The binder covers a mostly nonpolar, aromatic-rich patch on 6-phosphogluconolactonase from Methylococcaceae, an enzyme of the pentose phosphate pathway; the sequence shown may be one domain of it. Structures and outcomes alike are computed, not measured: each verdict on binding rests on how the interface looks in a predicted structure.

Target sequence: MSERELFIAGDADDLAREAAVRFLDAAQKSIAERGRCAVALSGGSTPKRLYRLLAQPPYLYAVEWSKVFMFFADERFVPHDDPDSTMLLARETLFDHVPLPPANLFPMPTVGLAPEQAAAEYAATLAEFFAAPLPRFDLILLGMGPDGHTASLFPGFPDYPGSVAAVHGSPKPPPTRLTLTLDAINQAERILFLVTGADKAETLRAVFADPAPTADSLPAARIKAAGTAWLVDPEAGSALI
Starting binder sequence: SFLEELKEILKENGFDADESHYDKVFYLIVQAEAREKGLGLEEIEEYPEKVEENPEEFREKAREKVEEYKREEGR

Predicted complex (target, then binder):
Amino acid sequence: MSERELFIAGDADDLAREAAVRFLDAAQKSIAERGRCAVALSGGSTPKRLYRLLAQPPYLYAVEWSKVFMFFADERFVPHDDPDSTMLLARETLFDHVPLPPANLFPMPTVGLAPEQAAAEYAATLAEFFAAPLPRFDLILLGMGPDGHTASLFPGFPDYPGSVAAVHGSPKPPPTRLTLTLDAINQAERILFLVTGADKAETLRAVFADPAPTADSLPAARIKAAGTAWLVDPEAGSALI
Amino acid sequence: SFLEELKEILKENGFDADESHYDKVFYLIVQAEAREKGLGLEEIEEYPEKVEENPEEFREKAREKVEEYKREEGR
Repeated sequence: MSERELFIAGDADDLAREAAVRFLDAAQKSIAERGRCAVALSGGSTPKRLYRLLAQPPYLYAVEWSKVFMFFADERFVPHDDPDSTMLLARETLFDHVPLPPANLFPMPTVGLAPEQAAAEYAATLAEFFAAPLPRFDLILLGMGPDGHTASLFPGFPDYPGSVAAVHGSPKPPPTRLTLTLDAINQAERILFLVTGADKAETLRAVFADPAPTADSLPAARIKAAGTAWLVDPEAGSALI
Repeated sequence: SFLEELKEILKENGFDADESHYDKVFYLIVQAEAREKGLGLEEIEEYPEKVEENPEEFREKAREKVEEYKREEGR
């Protein structure tokens, strides 16, 4: 199992700057090697800072947006104009402010179909885009909750087959989510965890103390793709020093 | 000013005065210059001002990028 890379930023703004540099590097290398960069986004206040920064110089101009393809790691099962929607967050902070072609945007469907149908539809979209049963994202951006969940993979919930799953009874509202599965996330070329806040410190310590995670481990500890890096603020990293 | 020059070129190519067209083409100009010249991030951050202050230098690039933009819009 790969040793986990850790970067303890000076503050949340420094974390976002480091994440932006790594986003740019991932995009440039993926585009040079494969002609595109397929990214899966997460919501939350920490990724929001990154998205705002990417929409500004120098990243606005440094990123070749026409070759970036935007997907989601998870989504709240609400309309895309709902305040809880990750699509709304990303649209307002990033997509509306950079020249991302509309055809390069792949939101998870949340209206007019059952959650299981939406998960199957998104899985089909991924299978078509990646020409494979599991996607291989060039970059996935993830957070971590105080309970150790990541995306919408929660402790004590089942392992889901395939690439995309509907999650019911989420301990965080709203209760219904769509998520990339653990297997889909672990196919990624690179994963950036963006974690802030003192309420994450003990959980982050538990993740880093788990070098050989099992099915009983915290979901965030089970993310084992070789290109995984953890970017944390001083409060979240306070138990790792 | 480069703003006036670019808007004029856009009009010549059938685009209205929508600021979004200007922003997208301006992005293409700076992005291409950054790649062609191997600019670092500090240089890219300041490069928009260089383009804006030197309309003659960038006129040919602007026409080239309006053509590229036109193709991307399916026109």

On the target, the patch includes Val21 and Leu24 on one helix, then the stretch from Pro58 to Trp65, where Tyr61 lies at the center of many contacts. Val63, Glu64 and Pro99 sit in loops. Glu64 is the only charged residue among them, so most of the surface offers rings, aliphatic side chains and backbone. The binder is a small helical protein that meets this patch with its second and third helices. Each round below tries one or more replacements on the baseline, meaning the best design so far. Try to predict each answer before reading it.

What happens when Gln31Asn, in the binder's second helix, shortens the side chain but keeps its amide?

Result: Gln31Asn is predicted to improve binding, and it joins the baseline. Gln31 hydrogen-bonds to the backbone of target Val63 and packs against Glu64. Asn31 gives up that packing but hydrogen-bonds to the backbone of both Tyr61 and Val63, while the binder's Arg35 now packs against Glu64. The extra backbone hydrogen bond probably helps, since it satisfies polar groups in a largely nonpolar patch.

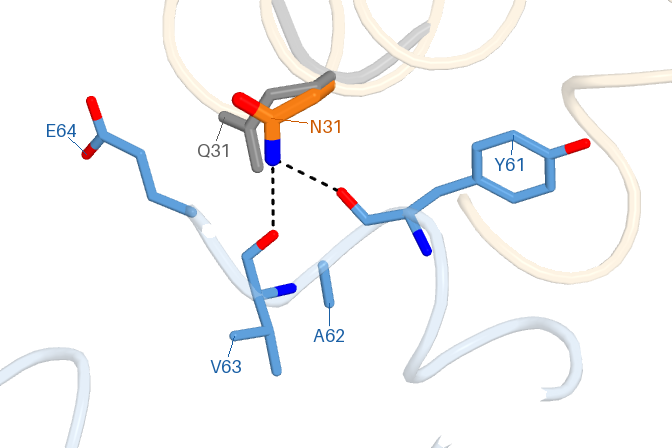
Close-up of Gln31Asn, with the old side chain in gray, the new one in orange and target residues Tyr61, Ala62, Val63 and Glu64 in blue. The close-ups each come from a single predicted structure, whose polar contacts are dashed; only those that persist from model to model count as bonds in the text.

In the third helix, how does the baseline respond to Ile44Met and Glu45Phe made together?

Result: The pair is predicted to impair binding strongly, so the baseline stands. Ile44 packs on Pro58 and Ala62 of the target; Met44 keeps Ala62 but swaps Pro58 for Tyr61. Glu45 touches only Pro58, whereas Phe45 reaches Val21, Pro58 and Tyr59. Nearby, the binder's Leu41 leaves Pro58 and Tyr59 for Val21, Asp25 and Gln28. Setting a nonpolar leucine against polar Asp25 and Gln28 may be part of the cost, but the round cannot say which replacement is responsible.

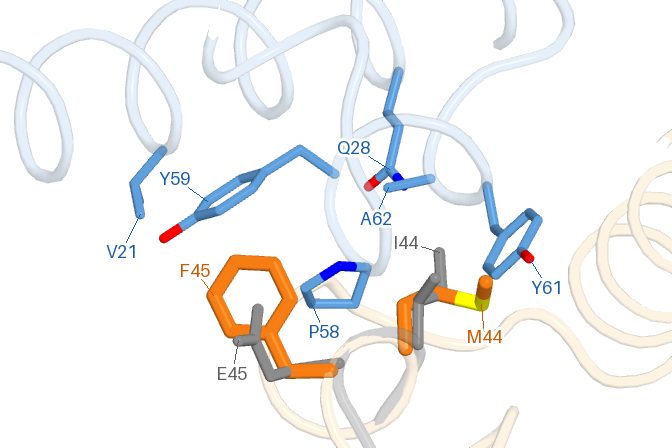
Close-up of Ile44Met and Glu45Phe, with the old binder laid onto the new pose and target residues Val21, Gln28, Pro58, Tyr59, Tyr61 and Ala62 drawn.

Near the start of the second helix, what does Lys24Ala do by removing a long, charged side chain?

Result: A strong loss of binding is predicted, and Lys24 stays. In the baseline it makes only slight contact with the target's Pro99. With Ala24, the prediction no longer settles on a reliable placement for the binder, so there are no new contacts to read. So small a contact does not explain so large a drop, and the reason remains open.

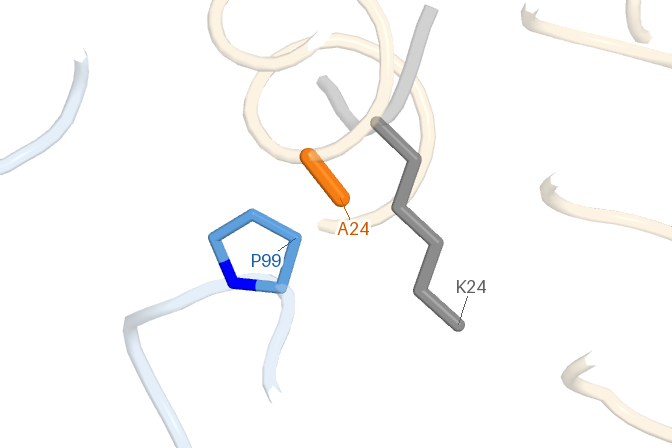
Close-up of Lys24Ala, with target residue Pro99 drawn.

What if Phe26Asp in the second helix is combined with Glu45Phe in the third, one position losing a ring and the other gaining one?

Result: Together they are predicted to impair binding strongly; neither is kept. Phe26 packs on the target's Tyr61 and Glu45 on Pro58, and the changed binder has no dependable position from which to judge either contact. A small, negatively charged aspartate is a poor substitute for a ring beside Tyr61, which may contribute, although the two effects cannot be separated here.

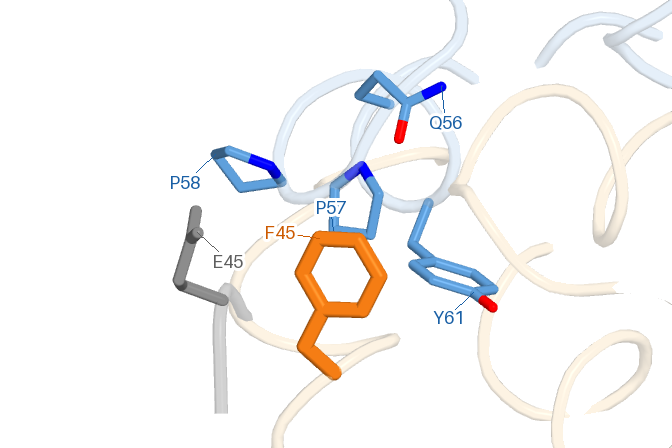
Close-up of Glu45Phe, with the variant laid onto the earlier design's pose and target residues Gln56, Pro57, Pro58 and Tyr61 drawn.

Can the second helix accept Val30Tyr, a much larger side chain with a ring and a hydroxyl?

Result: No, according to the prediction, which has this replacement impairing binding strongly. Val30 remains in the baseline, where it packs on the target's Tyr61. Tyr30 leaves the binder without a trustworthy placement. The likeliest reason is size: a compact valine suits this spot, and a tyrosine may be too bulky for it.

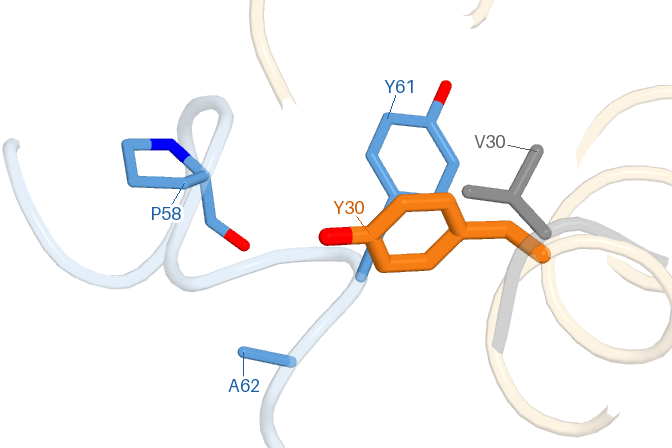
Close-up of Val30Tyr, with the variant laid onto the earlier design's pose and target residues Pro58, Tyr61 and Ala62 drawn.

How does the baseline fare when Tyr27Met and Val30Ala, both in the second helix, arrive together?

Result: Binding is predicted to be strongly impaired, and both replacements are dropped. Tyr27 packs on Leu60, Tyr61, Trp65 and Pro99 of the target in the starting design, and its side chain hydrogen-bonds to the backbone of Val63 and Trp65. Methionine has neither the ring nor the hydroxyl, and alanine offers less nonpolar surface to Tyr61 than valine does. Either loss could matter, but no confident arrangement emerges and the round does not divide the blame.

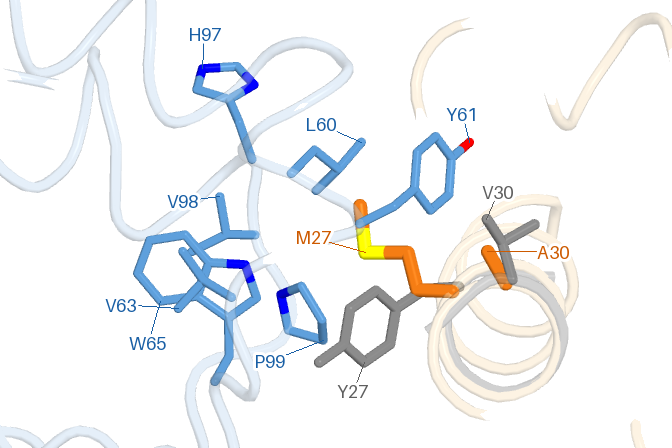
Close-up of Tyr27Met and Val30Ala, with the variant laid onto the earlier design's pose and target residues Leu60, Tyr61, Val63, Trp65, His97, Val98 and Pro99 drawn.

Further along the second helix, does Ala34Val, a modest gain in nonpolar bulk, make a difference?

Result: It is predicted to improve binding, so Val34 joins Asn31 in the baseline. Ala34 has no lasting contact with the target, while Val34 just reaches Tyr61 and Ala62. A little more nonpolar surface facing nonpolar neighbors is a reasonable explanation, though the new contact is light.

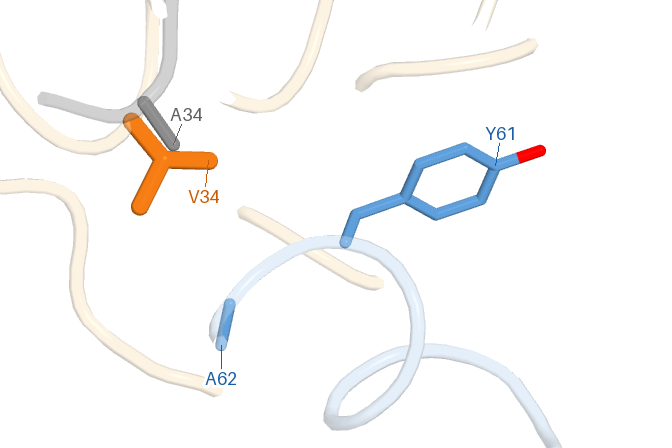
Close-up of Ala34Val, with target residues Tyr61 and Ala62 drawn.

What follows from Phe26Lys, which puts a flexible, positively charged chain where a ring was?

Result: This replacement is predicted to impair binding, clearly though not as severely as the worst rounds, and Phe26 stays. Phe26 packs on the target's Tyr61; Lys26 only grazes it. The binder's Leu41 also loses its contact with Leu24. The probable cause is the loss of a nonpolar aromatic surface against Tyr61.

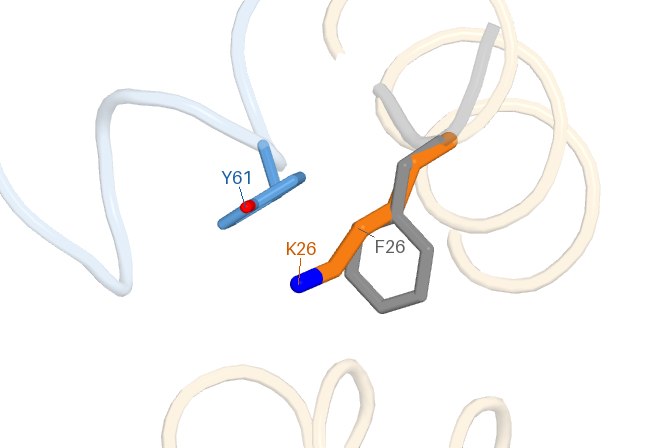
Close-up of Phe26Lys, with target residue Tyr61 drawn.

Now two neighbors change at once: Val34Ile adds a little bulk and Arg35Gln removes a charge. Which way does the design go?

Result: Down, with a strong impairment of binding predicted, and the baseline keeps Val34 and Arg35. Ile34 packs more firmly on the target's Tyr61 than Val34 does, but loses the light touch on Ala62. Arg35 packs on Glu64 and forms a salt bridge with it; Gln35 instead hydrogen-bonds to the backbone of Ala62. Losing the salt bridge is an obvious suspect, but this round alone cannot convict it.

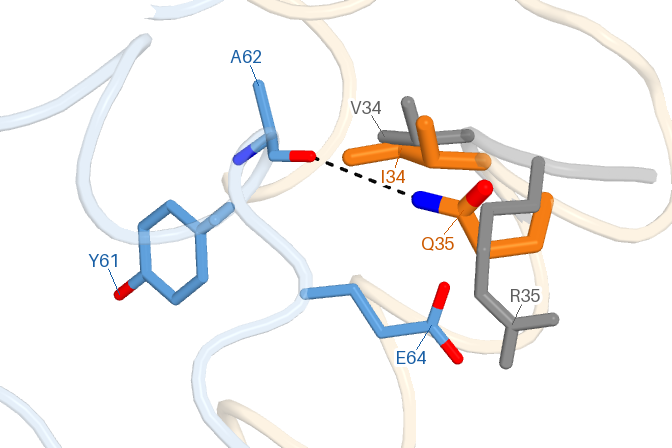
Close-up of Val34Ile and Arg35Gln, with target residues Tyr61, Ala62 and Glu64 drawn.

Can leucine do tyrosine's job in Tyr27Leu, in the second helix?

Result: Binding is predicted to be strongly impaired, so Tyr27 is retained. In the current baseline, Tyr27 packs on Tyr61, Trp65 and Pro99 of the target and hydrogen-bonds to the backbone of Val63 and Trp65. Leu27 yields no reliable placement of the binder. Leucine is nonpolar but lacks both the ring and the hydroxyl, so being greasy is apparently not enough here.

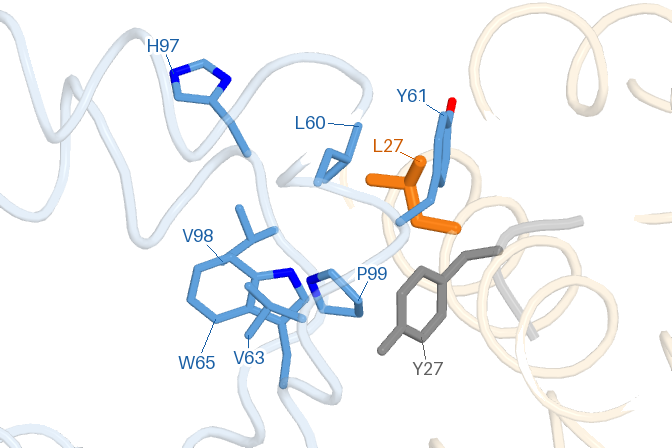
Close-up of Tyr27Leu, with target residues Leu60, Tyr61, Val63, Trp65, His97, Val98 and Pro99 drawn.

What does Arg35Gln do when it is made by itself?

Result: It is predicted to leave binding about level, and the baseline keeps Arg35. Gln35 still packs on the target's Glu64 but no longer has the salt bridge. That bridge therefore seems to carry little weight in the prediction. The result also sheds light on the earlier pair: Arg35Gln alone does not account for its loss, which points to Val34Ile, either by itself or in combination.

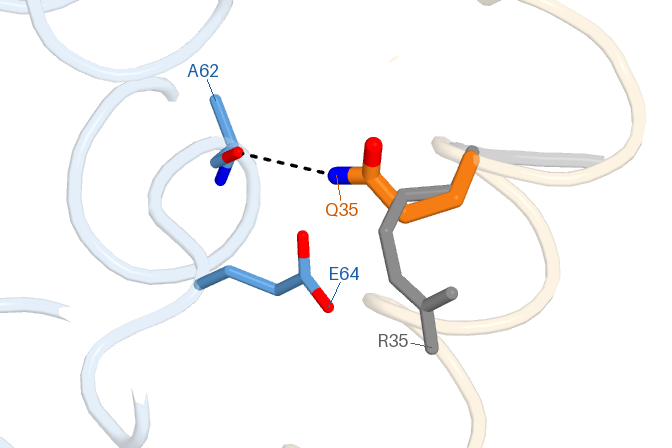
Close-up of Arg35Gln, with target residues Ala62 and Glu64 drawn.

If lysine has been tried at position 26, what about Phe26Arg, also positively charged but with more hydrogen-bonding capacity?

Result: Phe26Arg is predicted to impair binding, again plainly rather than drastically, and is set aside. Where Phe26 packs on the target's Tyr61, Arg26 hydrogen-bonds to it. That polar contact does not appear to make up for the lost aromatic packing, in keeping with the lysine result.

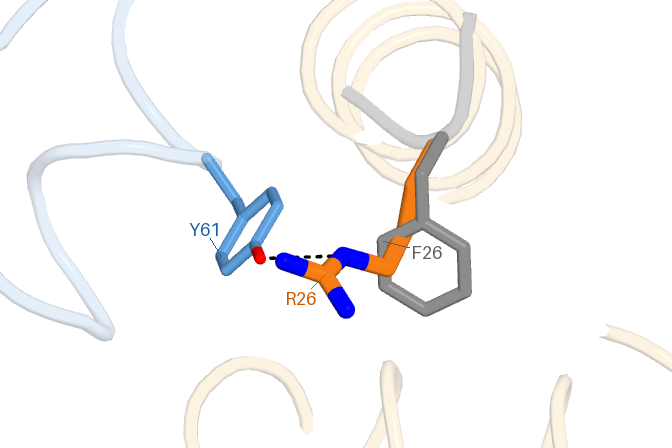
Close-up of Phe26Arg, with target residue Tyr61 drawn.

Position 35 comes up again with Arg35Tyr, trading charge for a ring and a hydroxyl. Does it matter?

Result: Hardly; predicted binding stays about the same, and Arg35 remains. Tyr35 packs on the target's Glu64 and hydrogen-bonds to Gln28 and to the backbone of Ala62, in place of the salt bridge. New polar contacts seem to offset the lost one without adding a net gain, which suggests that this position is tolerant.

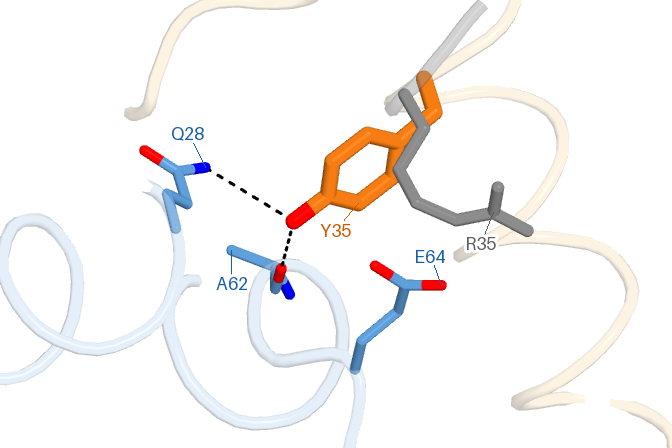
Close-up of Arg35Tyr, with target residues Gln28, Ala62 and Glu64 drawn.

Tyr27Phe keeps the ring and removes only the hydroxyl. Is the ring sufficient?

Result: It is not, as far as the prediction goes: this replacement is predicted to impair binding strongly, and Tyr27 stays. Phe27 still packs on Leu60, Tyr61 and Pro99 of the target, but contact with Trp65 disappears, as do the hydrogen bonds to the backbone of Val63 and Trp65. Since the hydroxyl is the only group removed, its hydrogen bonding is probably what the design misses.

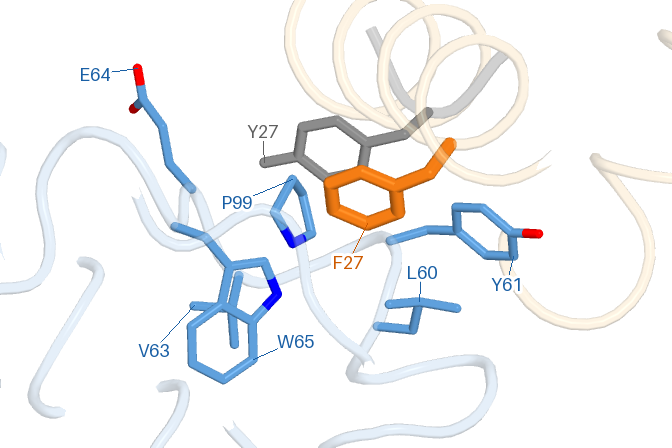
Close-up of Tyr27Phe, with target residues Leu60, Tyr61, Val63, Glu64, Trp65 and Pro99 drawn.

In the third helix, what does Leu41Phe bring by offering a larger nonpolar side chain?

Result: A strong impairment of binding is predicted, and Leu41 holds its place. Leu41 packs on Leu24, Pro58 and Tyr59 of the target. Phe41 keeps all of these and adds Val21, so the contacts do not explain the loss. The ring's extra bulk may be unwelcome, but that is only a guess.

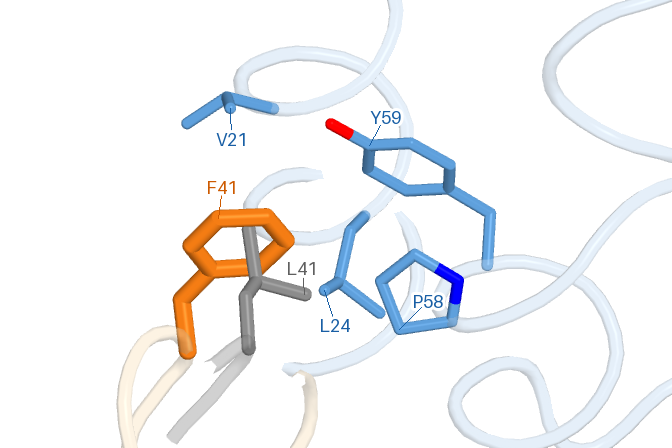
Close-up of Leu41Phe, with target residues Val21, Leu24, Pro58 and Tyr59 drawn.

Finally, Leu3Lys in the first helix is paired with Pro48Val in the third. What is their joint effect?

Result: The pair is predicted to improve binding, and both replacements enter the baseline. Position 3 has no steady contact with the target before or after. Pro48 and Val48 both pack on Tyr61, and the binder's Ile44 gains contact with Tyr61 as well. That added nonpolar contact may help, but the round does not show how much either replacement contributes.

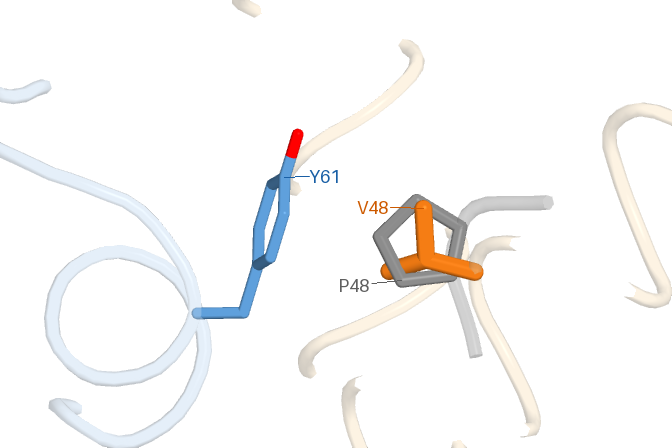
Close-up of Pro48Val, with target residue Tyr61 drawn.

This last baseline is the best design overall. It carries Leu3Lys, Gln31Asn, Ala34Val and Pro48Val, and is predicted to bind far better than the starting design.

Final binder sequence: SFKEELKEILKENGFDADESHYDKVFYLIVNAEVREKGLGLEEIEEYVEKVEENPEEFREKAREKVEEYKREEGR

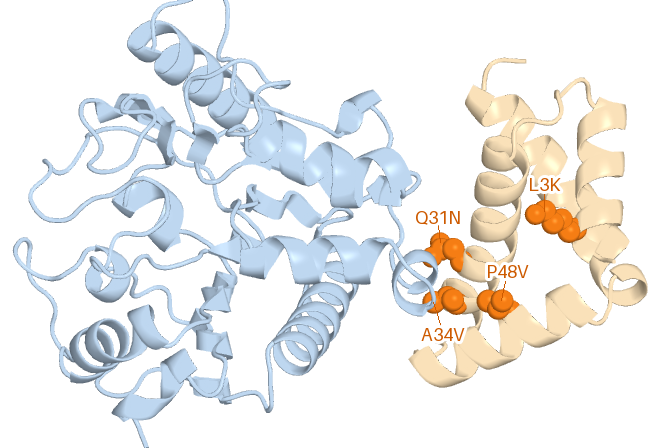
The whole final complex, with the target in pale blue, the binder in pale orange and the side chains that differ from the start shown as orange spheres.

What, then, does this target want from a binder? The predictions favor a second helix built around Tyr27, whose ring packs on Tyr61, Trp65 and Pro99 while its hydroxyl serves the backbone of Val63 and Trp65; neither leucine nor phenylalanine replaces it. Position 26 calls for an aromatic side chain against Tyr61, and positive charge there is best avoided. Position 30 suits valine: tyrosine fails alone, while alanine is tested only alongside a change at Tyr27. At position 31, a short amide that reaches the backbone of Tyr61 and Val63 is favored over a longer one. Position 34 prefers valine to alanine, and isoleucine looks risky, though it is seen only together with Arg35Gln. Position 35, facing Glu64, accepts arginine, glutamine or tyrosine about equally.

On the third helix, leucine is favored at position 41 over the bulkier phenylalanine. Ile44 and Glu45 are best left alone for now, since Glu45Phe appears only in losing pairs and Ile44Met in one of them. Valine at position 48 is a sensible choice against Tyr61, although its benefit is not separated from that of Lys3. Lys24 also deserves to be kept, even without a clear reason. Above all, more contact is not automatically better: the predictions reward side chains whose size and polarity match what they face.